# Antibody variants against UPF0122 protein DBX62_10290

The target, UPF0122 protein DBX62_10290 from Clostridia: MDKRLRLGLLLDWYGALLTDRQRATLEQSLNEDCSLAEIAEREGVSRQAVRDAILRGEDQLEQYEAKLGFLARDMALIASINEMRKNSADEDMQKGLDALIERIEGNNGI

The starting antibody Fv, numbered sequentially along each chain: VH: EVQLVQSGAEVKKPGASVKVSCKASGYTFTDIDVHWVRQAPGQGLEWMGRIDPEDGDTNYAQKFQGRVTMTRDTSISTAYMELSRLRSDDTAVYYCARSGGAYWGQGTLVTVSS VL: QSVLTQPPSVSEAPRQRVTISCSGSSSLIGGSRMHWYQQLPGKAPKLLIYYKGNRRAGVSDRFSGSKSGTSASLAISGLQSEDEADYYCAALREYLFPWVFGGGTKLTVL

Co-folded model of the target and the binder:
């Protein structure tokens, strides 16, 4: 899983545990793909302040995941479901397994 | 500034292969997947596959399995898509895009004609 | 196969509002990062709306997006002639890695 996608998923899971300002800054970086300069202009702060806020916020998301492990659990479940799907020739079973994965992907965050 | 710059247009005969390049700049190339999407003239967008530049892991759309190969060279931050046994319905613009979907290459027209 | 369905075309007069629909299964719509792209002739797709209807930086506030249940929608208010383009919805699958595109909608400004 690429690093930006991973952190975006962690933001989905744990964003409610961040301050509104922290969450907004990370959203612009991770989900909008905004540059440091764009974020700095919108927030009225220096590029270095934005970089520091992003790094602290990303570290905090990883700390929550290290303690709670919700993303790791979802990934493990999806891996097991994909294994079952790969080993089945039954189209109805494959559709059911795909629907389970989609439910896991849609049921993230607090 | 994030940029994805693709190689130039190509004209190929049926049965040939084409290899399109996508050079990335403005970010750490190995951190983010590269996706390949094509668009036939007058048609919609069609996902072909993706590559993880860190380890070279790939996933291909079933339609292209066995004909497409996606590779990368991390020393020059460049991803590649090779499509073999070309036929006329492979005529399309081929795009690279990084994961997240915000940044796309300019597109590479591949024309397959006899 | 996962499918996103869009009307092939929509049209509306200048300064009016238009809505472009994108229909799919509730699992696909709910389990995916839903994006909207604008594509001008001869150009790469441009991301307008990402994720849960969030507008990308630099995109006019005349563009808005939403999703619920089995659909996602792009709304464009105050239509201008430069809004004539093709518009695609996309479901970016975070765990399965096919990007699913709608068939596209051609917008004509009358």
């Amino acid at each position: 899983m690429d690093k930006r996608l991973r952190l975006g998923l962690l933001l989905d899971w744990y964003g409610a545990l961040l301050t509104d300002r922290q969450r907004a800054t990370l959203e612009q970086s991770l989900n909008e793909d905004c540059s440091l300069a764009e974020i700095a202009e919108r927030e009225g702060v220096s590029r270095q302040a934005v970089r520091d806020a992003i790094l602290r916020g990303e570290d905090q998301l990883e700390q929550y995941e290290a303690k709670l492990g919700f993303l790791a659990r979802d990934m493990a479940l999806i891996a097991s479901i994909n294994e079952m799907r790969k080993n089945s020739a039954d189209e109805d079973m494959q559709k059911g397994l795909d629907a389970l994965i989609e439910r896991i992907e849609g049921n993230n965050g607090i | 500034e994030v940029q994805l710059v693709q190689s130039g247009a190509e004209v190929k005969k049926p049965g040939a292969s084409v290899k399109v390049s996508c050079k990335a700049s403005g970010y750490t190339f190995t951190d983010i997947d590269v996706h390949w999407v094509r668009q036939a003239p007058g048609q919609g967008l069609e996902w072909m596959g993706r590559i993880d530049p860190e380890d070279g892991d790939t996933n291909y759309a079933q339609k292209f399995q066995g004909r497409v190969t996606m590779t990368r060279d991390t020393s020059i931050s460049t991803a590649y898509m090779e499509l073999s046994r070309l036929r006329s319905d492979d005529t399309a613009v081929y795009y690279c895009a990084r994961s997240g979907g915000a940044y796309w290459g300019q597109g590479t027209l591949v024309t397959v004609s006899s | 196969q996962s499918v996103l369905t869009q009307p092939p075309s929509v049209s509306e007069a200048p300064r009016q509002r238009v809505t472009i629909s994108c229909s799919g299964s509730s699992s696909l719509i709910g389990g995916s990062r839903m994006h909207w792209y604008q594509q001008l002739p001869g150009k790469a797709p441009k991301l307008l709306i990402y994720y849960k209807g969030n507008r990308r930086a630099g995109v006019s506030d005349r563009f808005s997006g939403s999703k619920s249940g089995t659909s996602a929608s792009l709304a464009i208010s105050g239509l201008q002639s430069e809004d004539e383009a093709d518009y695609y919805c996309a479901a970016l699958r975070e765990y399965l890695f096919p990007w699913v595109f709608g068939g596209g909608t051609k917008l004509t400004v009358l």

All structures and binding effects described here are computed predictions, not measurements.

Step 1. The starting antibody, which is the first reference, receives heavy-chain Asp52Tyr. The predicted outcome for binding is an improvement. Aspartate at this CDR-H2 position has no lasting contact with the target, whereas tyrosine lies against target Met1 and Asp2 and hydrogen-bonds to the Met1 backbone. Heavy-chain Asp31 also gains a salt bridge to target Lys3. A neutral ring probably suits the surroundings of target Asp2 better than another negative charge does. This variant becomes the reference.

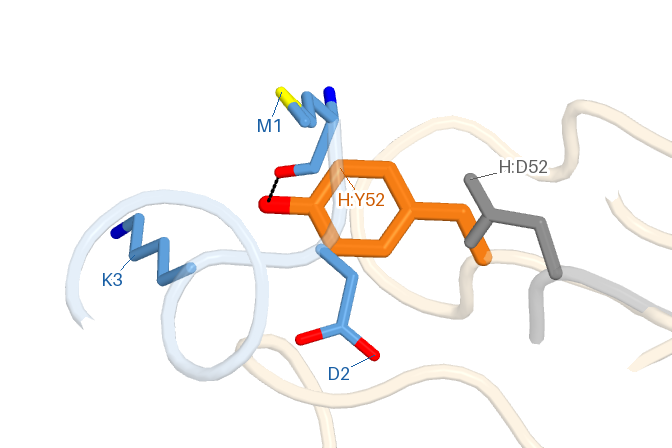
Heavy-chain Asp52Tyr, with the old side chain in gray, the new one in orange, and target Met1, Asp2 and Lys3 in blue. Here and below, any dashes link polar atoms that lie close in one sampled model; only those that persist from model to model count as bonds in the text.

Step 2. It would seem that heavy-chain Asp31Phe leaves predicted affinity lower. Phenylalanine in this CDR-H1 position still rests against target Lys3 and preserves the hydrogen bond between their backbones, but it cannot form the salt bridge. The charge pairing appears to be worth more than added hydrophobic surface, and aspartate stays.

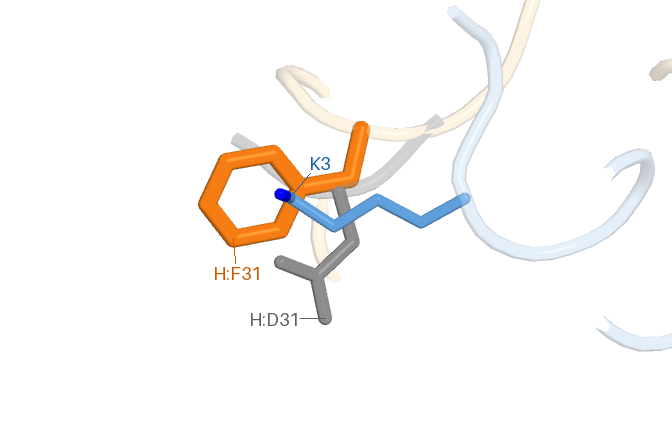
Heavy-chain Asp31Phe beside target Lys3.

Step 3. The computed affinity conferred by heavy-chain Asp31Lys trails that of the reference. Lysine loses both the salt bridge and the backbone hydrogen bond to target Lys3, and heavy-chain Tyr52 lets go of target Met1. Repulsion between the lysines may loosen this part of the interface. The mutation is dropped.

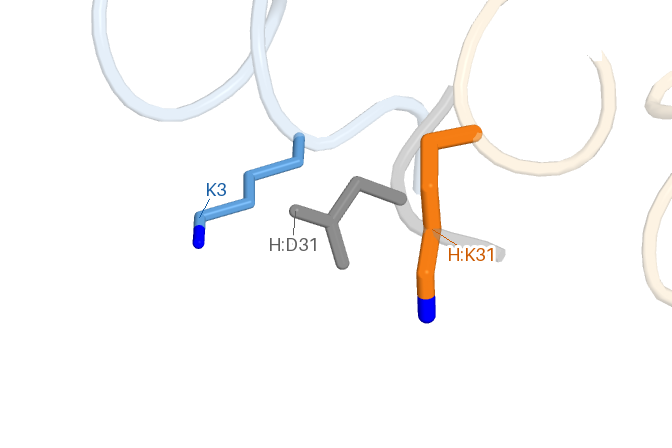
Heavy-chain Asp31Lys beside target Lys3.

Step 4. What heavy-chain Gly100Thr does to modelled binding is improve it. Glycine in CDR-H3 only grazes target Arg4, while threonine settles against it. Elsewhere, the light-chain Ala57 backbone gains a hydrogen bond to target Glu32. A small side chain plausibly fills space that glycine leaves empty, and threonine is carried forward.

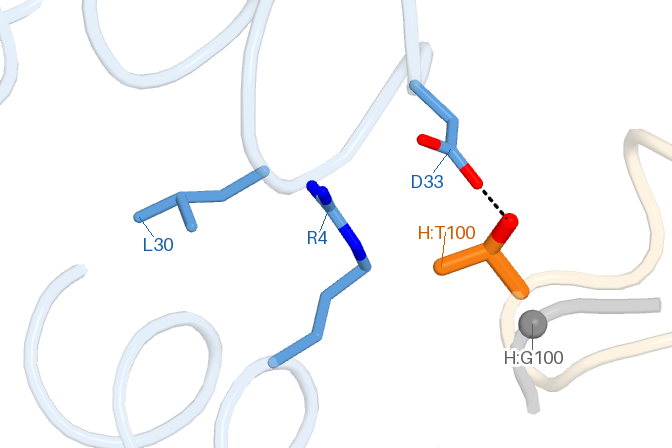
Heavy-chain Gly100Thr with target Arg4, Leu30 and Asp33.

Step 5. The light-chain Tyr50His variant's predicted affinity decreases. Either ring at this framework position lies against target Asn31 and Glu32, and histidine adds hydrogen bonds to their backbones. However, light-chain Arg56 loses its hold on target Glu32, and heavy-chain Thr100 parts from target Arg4. These losses may outweigh the local gain, and the reference keeps tyrosine.

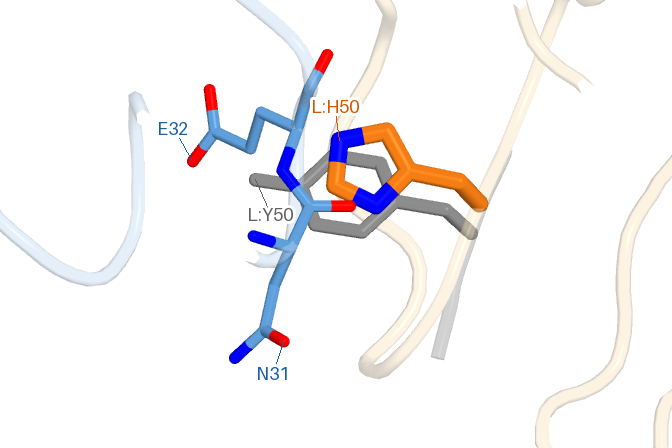
Light-chain Tyr50His with target Asn31 and Glu32.

Step 6. The mutation is light-chain Ser27Asn, and the computed outcome for binding is essentially no change. Both small polar residues meet target Glu102 from CDR-L1, which may explain their equivalence. A new hydrogen bond from light-chain Arg33 to the backbone of target Gly8 brings no evident advantage. Serine remains.

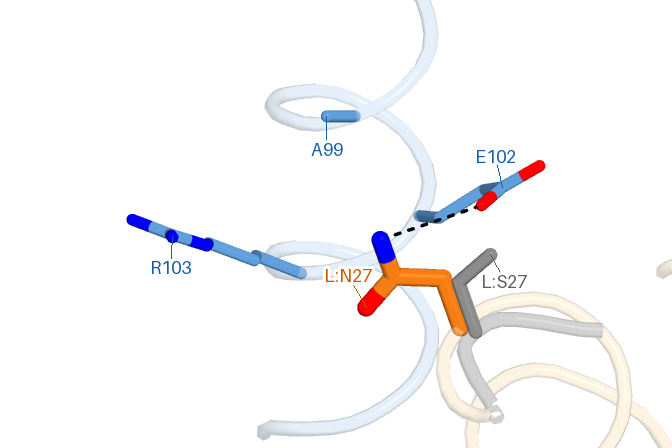
Light-chain Ser27Asn with target Ala99, Glu102 and Arg103.

Step 7. Light-chain Glu94Pro would seem to leave predicted affinity higher. Proline keeps the CDR-L3 contact with target Leu9, while neighbouring light-chain Tyr95 now reaches target Asp74 and hydrogen-bonds to it. The likely benefit is the removal of a charge from beside a hydrophobic leucine, although a change in loop shape could contribute. Proline enters the reference.

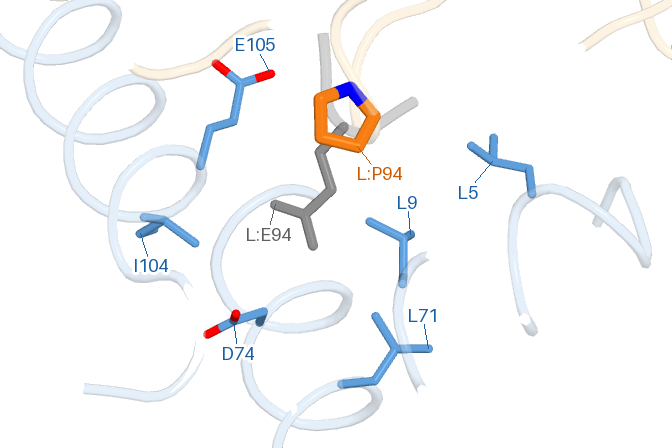
Light-chain Glu94Pro with target Leu5, Leu9, Leu71, Asp74, Ile104 and Glu105.

Step 8. The modelled affinity conferred by heavy-chain Thr100His falls far below that of the reference. Threonine by now touches target Arg4 and Asp33 and hydrogen-bonds to the latter; histidine merely brushes target Leu30. Light-chain hydrogen bonds also rearrange, with those to target Glu27 and from Tyr51 to target Asp12 among the losses. Together with step 4, this suggests a site that accommodates a small polar side chain but not a ring. Threonine is retained.

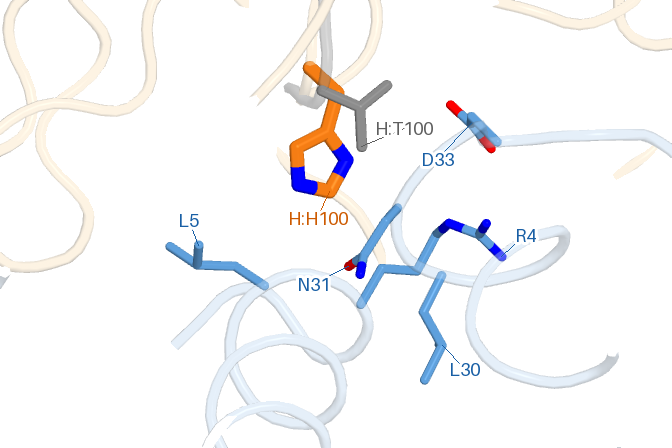
Heavy-chain Thr100His with target Arg4, Leu5, Leu30, Asn31 and Asp33.

Step 9. What light-chain Tyr95Met does to predicted binding is essentially nothing. This CDR-L3 tyrosine sits among target Leu9, Leu71, Asp74, Met75, Ile78 and Glu105, all in helices. Methionine keeps only Leu9, Ile78 and Glu105, giving up the hydrogen bond to Asp74. A long hydrophobic side chain thus appears sufficient, even without a ring or hydroxyl. The reference is unchanged.

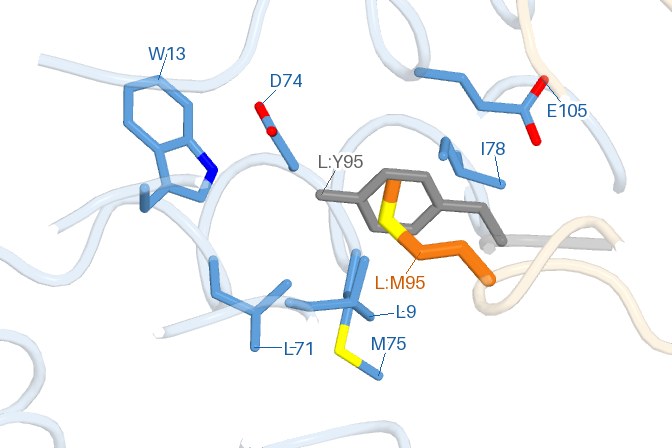
Light-chain Tyr95Met with target Leu9, Trp13, Leu71, Asp74, Met75, Ile78 and Glu105.

Step 10. With heavy-chain Ala102Lys and light-chain Arg33His together, computed affinity decreases sharply. The CDR-H3 lysine keeps alanine's contact with target Asp33 and adds a hydrogen bond to its backbone. The CDR-L1 histidine, shorter than arginine and mostly uncharged, forfeits a salt bridge to target Asp12 and a hydrogen bond to target Asn31. Light-chain Tyr50 and Arg56 lose hydrogen bonds too. The broken salt bridge is a plausible cause, but neither mutation is tested alone. Both are discarded.

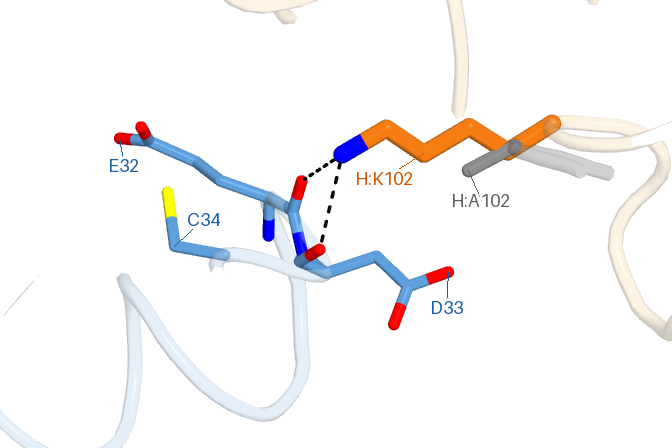
Heavy-chain Ala102Lys with target Glu32, Asp33 and Cys34.

Step 11. The binder receives light-chain Tyr95Asn. The predicted outcome for binding is a steep decline. Asparagine maintains none of tyrosine's contacts, and light-chain Tyr50 loses its hydrogen bond to target Glu27. Unlike methionine, asparagine is probably too short and too polar for the hydrophobic patch around target Leu9 and Ile78. Tyrosine stays.

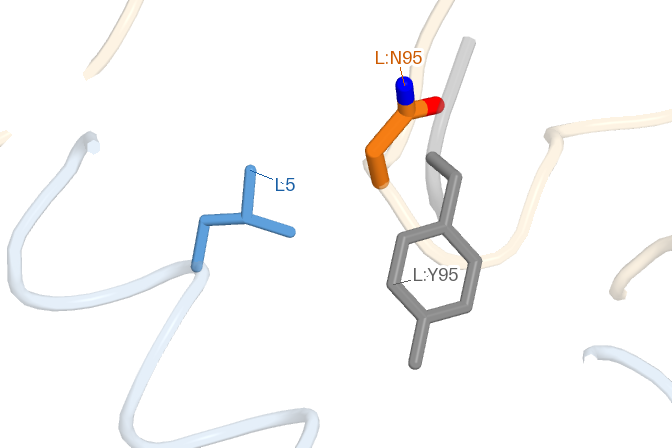
Light-chain Tyr95Asn with target Leu5, the old binder superimposed on the new pose.

Step 12. It would seem that light-chain Ala57Tyr and Pro94Ile together leave modelled affinity higher. In CDR-L2, tyrosine preserves the backbone hydrogen bond to target Glu32, extends across target Cys34, Glu38 and Arg42, and hydrogen-bonds to target Glu41. Isoleucine adds target Leu5 and Glu105 to proline's contact with Leu9, and its backbone hydrogen-bonds to Glu105. Elsewhere, heavy-chain Glu54 pairs with target Lys3 and the light-chain Leu28 backbone bonds to target Glu102, although light-chain Arg93 and Tyr95 give up some contacts. Both new side chains cover more of the target, so either or both may be responsible. The pair is carried forward.

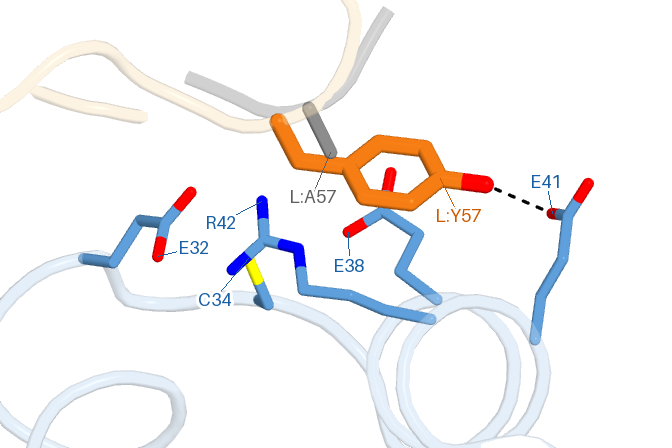
Light-chain Ala57Tyr with target Glu32, Cys34, Glu38, Glu41 and Arg42.

Step 13. The predicted affinity conferred by heavy-chain Arg98Asn with light-chain Ser27Arg trails that of the reference by a wide margin. The CDR-H3 asparagine removes a positive charge close to target Arg4, but reduces the salt bridge with target Asp33 to a hydrogen bond. The new light-chain arginine touches target Glu102 without forming a salt bridge, and the hydrogen bonds to that glutamate from light-chain positions 27 and 28 disappear. The effects of the two mutations cannot be separated, and neither is kept.

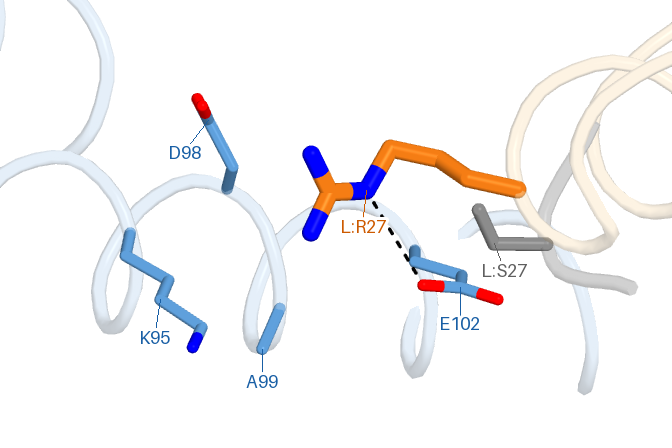
Light-chain Ser27Arg with target Lys95, Asp98, Ala99 and Glu102.

Step 14. What light-chain Tyr95Val does to computed binding is reduce it. Valine still meets target Ile78 and Glu105 and picks up Met75, but it loses target Leu9 and Ile101 and the backbone hydrogen bond to Glu105. Set beside methionine and asparagine, it suggests that this position needs reach as well as hydrophobicity. The reference stands.

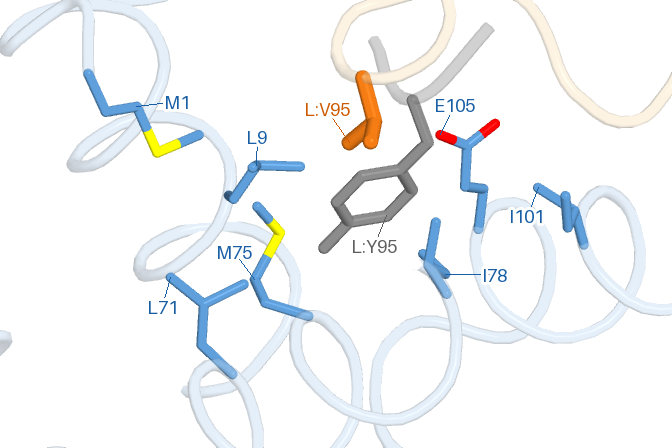
Light-chain Tyr95Val with target Met1, Leu9, Leu71, Met75, Ile78, Ile101 and Glu105.

Step 15. The heavy-chain Ser99Leu variant's predicted affinity decreases. Leucine preserves the CDR-H3 contact with target Leu5 but lacks serine's hydrogen bond to target Asp2, and adjacent heavy-chain Thr100 slips off target Arg4. New light-chain salt bridges to target Glu38 and Glu105 apparently do not compensate. A compact hydroxyl group seems the better fit, and serine is retained.

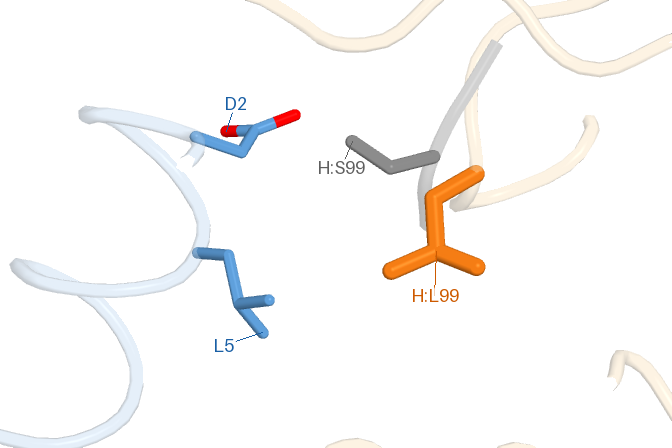
Heavy-chain Ser99Leu with target Asp2 and Leu5.

Step 16. The mutation is light-chain Ser27Pro, and the modelled outcome for binding is a decline. Proline rests against target Asp98 and Glu102, but serine's contact with target Ala99 and its hydrogen bond to Glu102 are gone, as is the backbone bond from light-chain Leu28. Since asparagine is tolerated in an earlier reference, the cost may lie in proline's rigid backbone or its inability to donate a hydrogen bond. Serine stays.

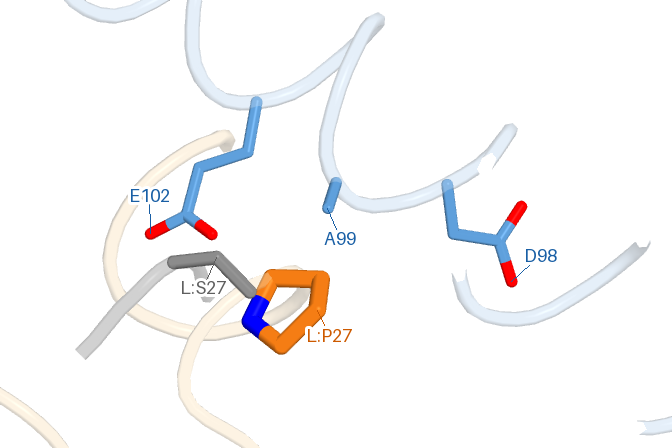
Light-chain Ser27Pro with target Asp98, Ala99 and Glu102.

The best design overall is the reference established in step 12, which differs from the start by heavy-chain Asp52Tyr and Gly100Thr and light-chain Ala57Tyr and Glu94Ile. It is predicted to bind far better than the starting antibody, and its interface is modelled with confidence.

Its sequence: VH: EVQLVQSGAEVKKPGASVKVSCKASGYTFTDIDVHWVRQAPGQGLEWMGRIYPEDGDTNYAQKFQGRVTMTRDTSISTAYMELSRLRSDDTAVYYCARSTGAYWGQGTLVTVSS VL: QSVLTQPPSVSEAPRQRVTISCSGSSSLIGGSRMHWYQQLPGKAPKLLIYYKGNRRYGVSDRFSGSKSGTSASLAISGLQSEDEADYYCAALRIYLFPWVFGGGTKLTVL

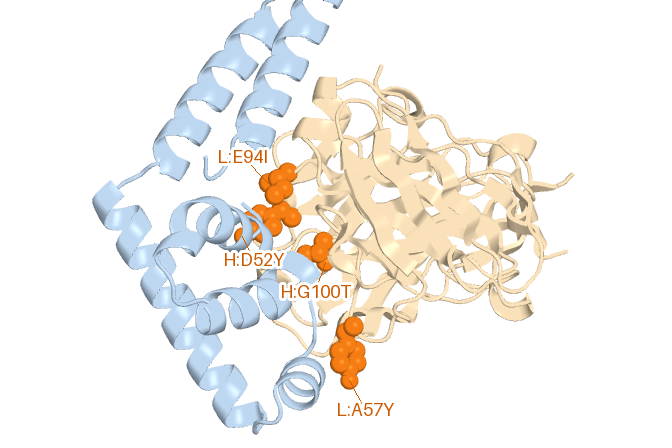
The whole final complex, with the target in pale blue, the binder in pale orange, and side chains that differ from the start as orange spheres.

At the target's amino terminus, the predictions favor an acid at heavy-chain 31 to pair with target Lys3, a tyrosine at heavy-chain 52 over target Met1 and Asp2, and small hydroxyl-bearing residues at heavy-chain 99 and 100. They disfavor removing or reversing the charge at 31, and adding bulk beyond serine at 99 or threonine at 100.

Along the target's hydrophobic patch, they favor a nonpolar residue at light-chain 94 and a long, largely hydrophobic one at light-chain 95, where tyrosine and methionine fare alike and short or small polar replacements are best avoided.

On the target's acidic surfaces, they favor tyrosine over histidine at light-chain 50 and a small polar residue over proline at light-chain 27. With less certainty, because the evidence comes from paired mutations, they also favor tyrosine at light-chain 57 and keeping the arginines at light-chain 33 and heavy-chain 98, which form salt bridges with target Asp12 and Asp33 respectively.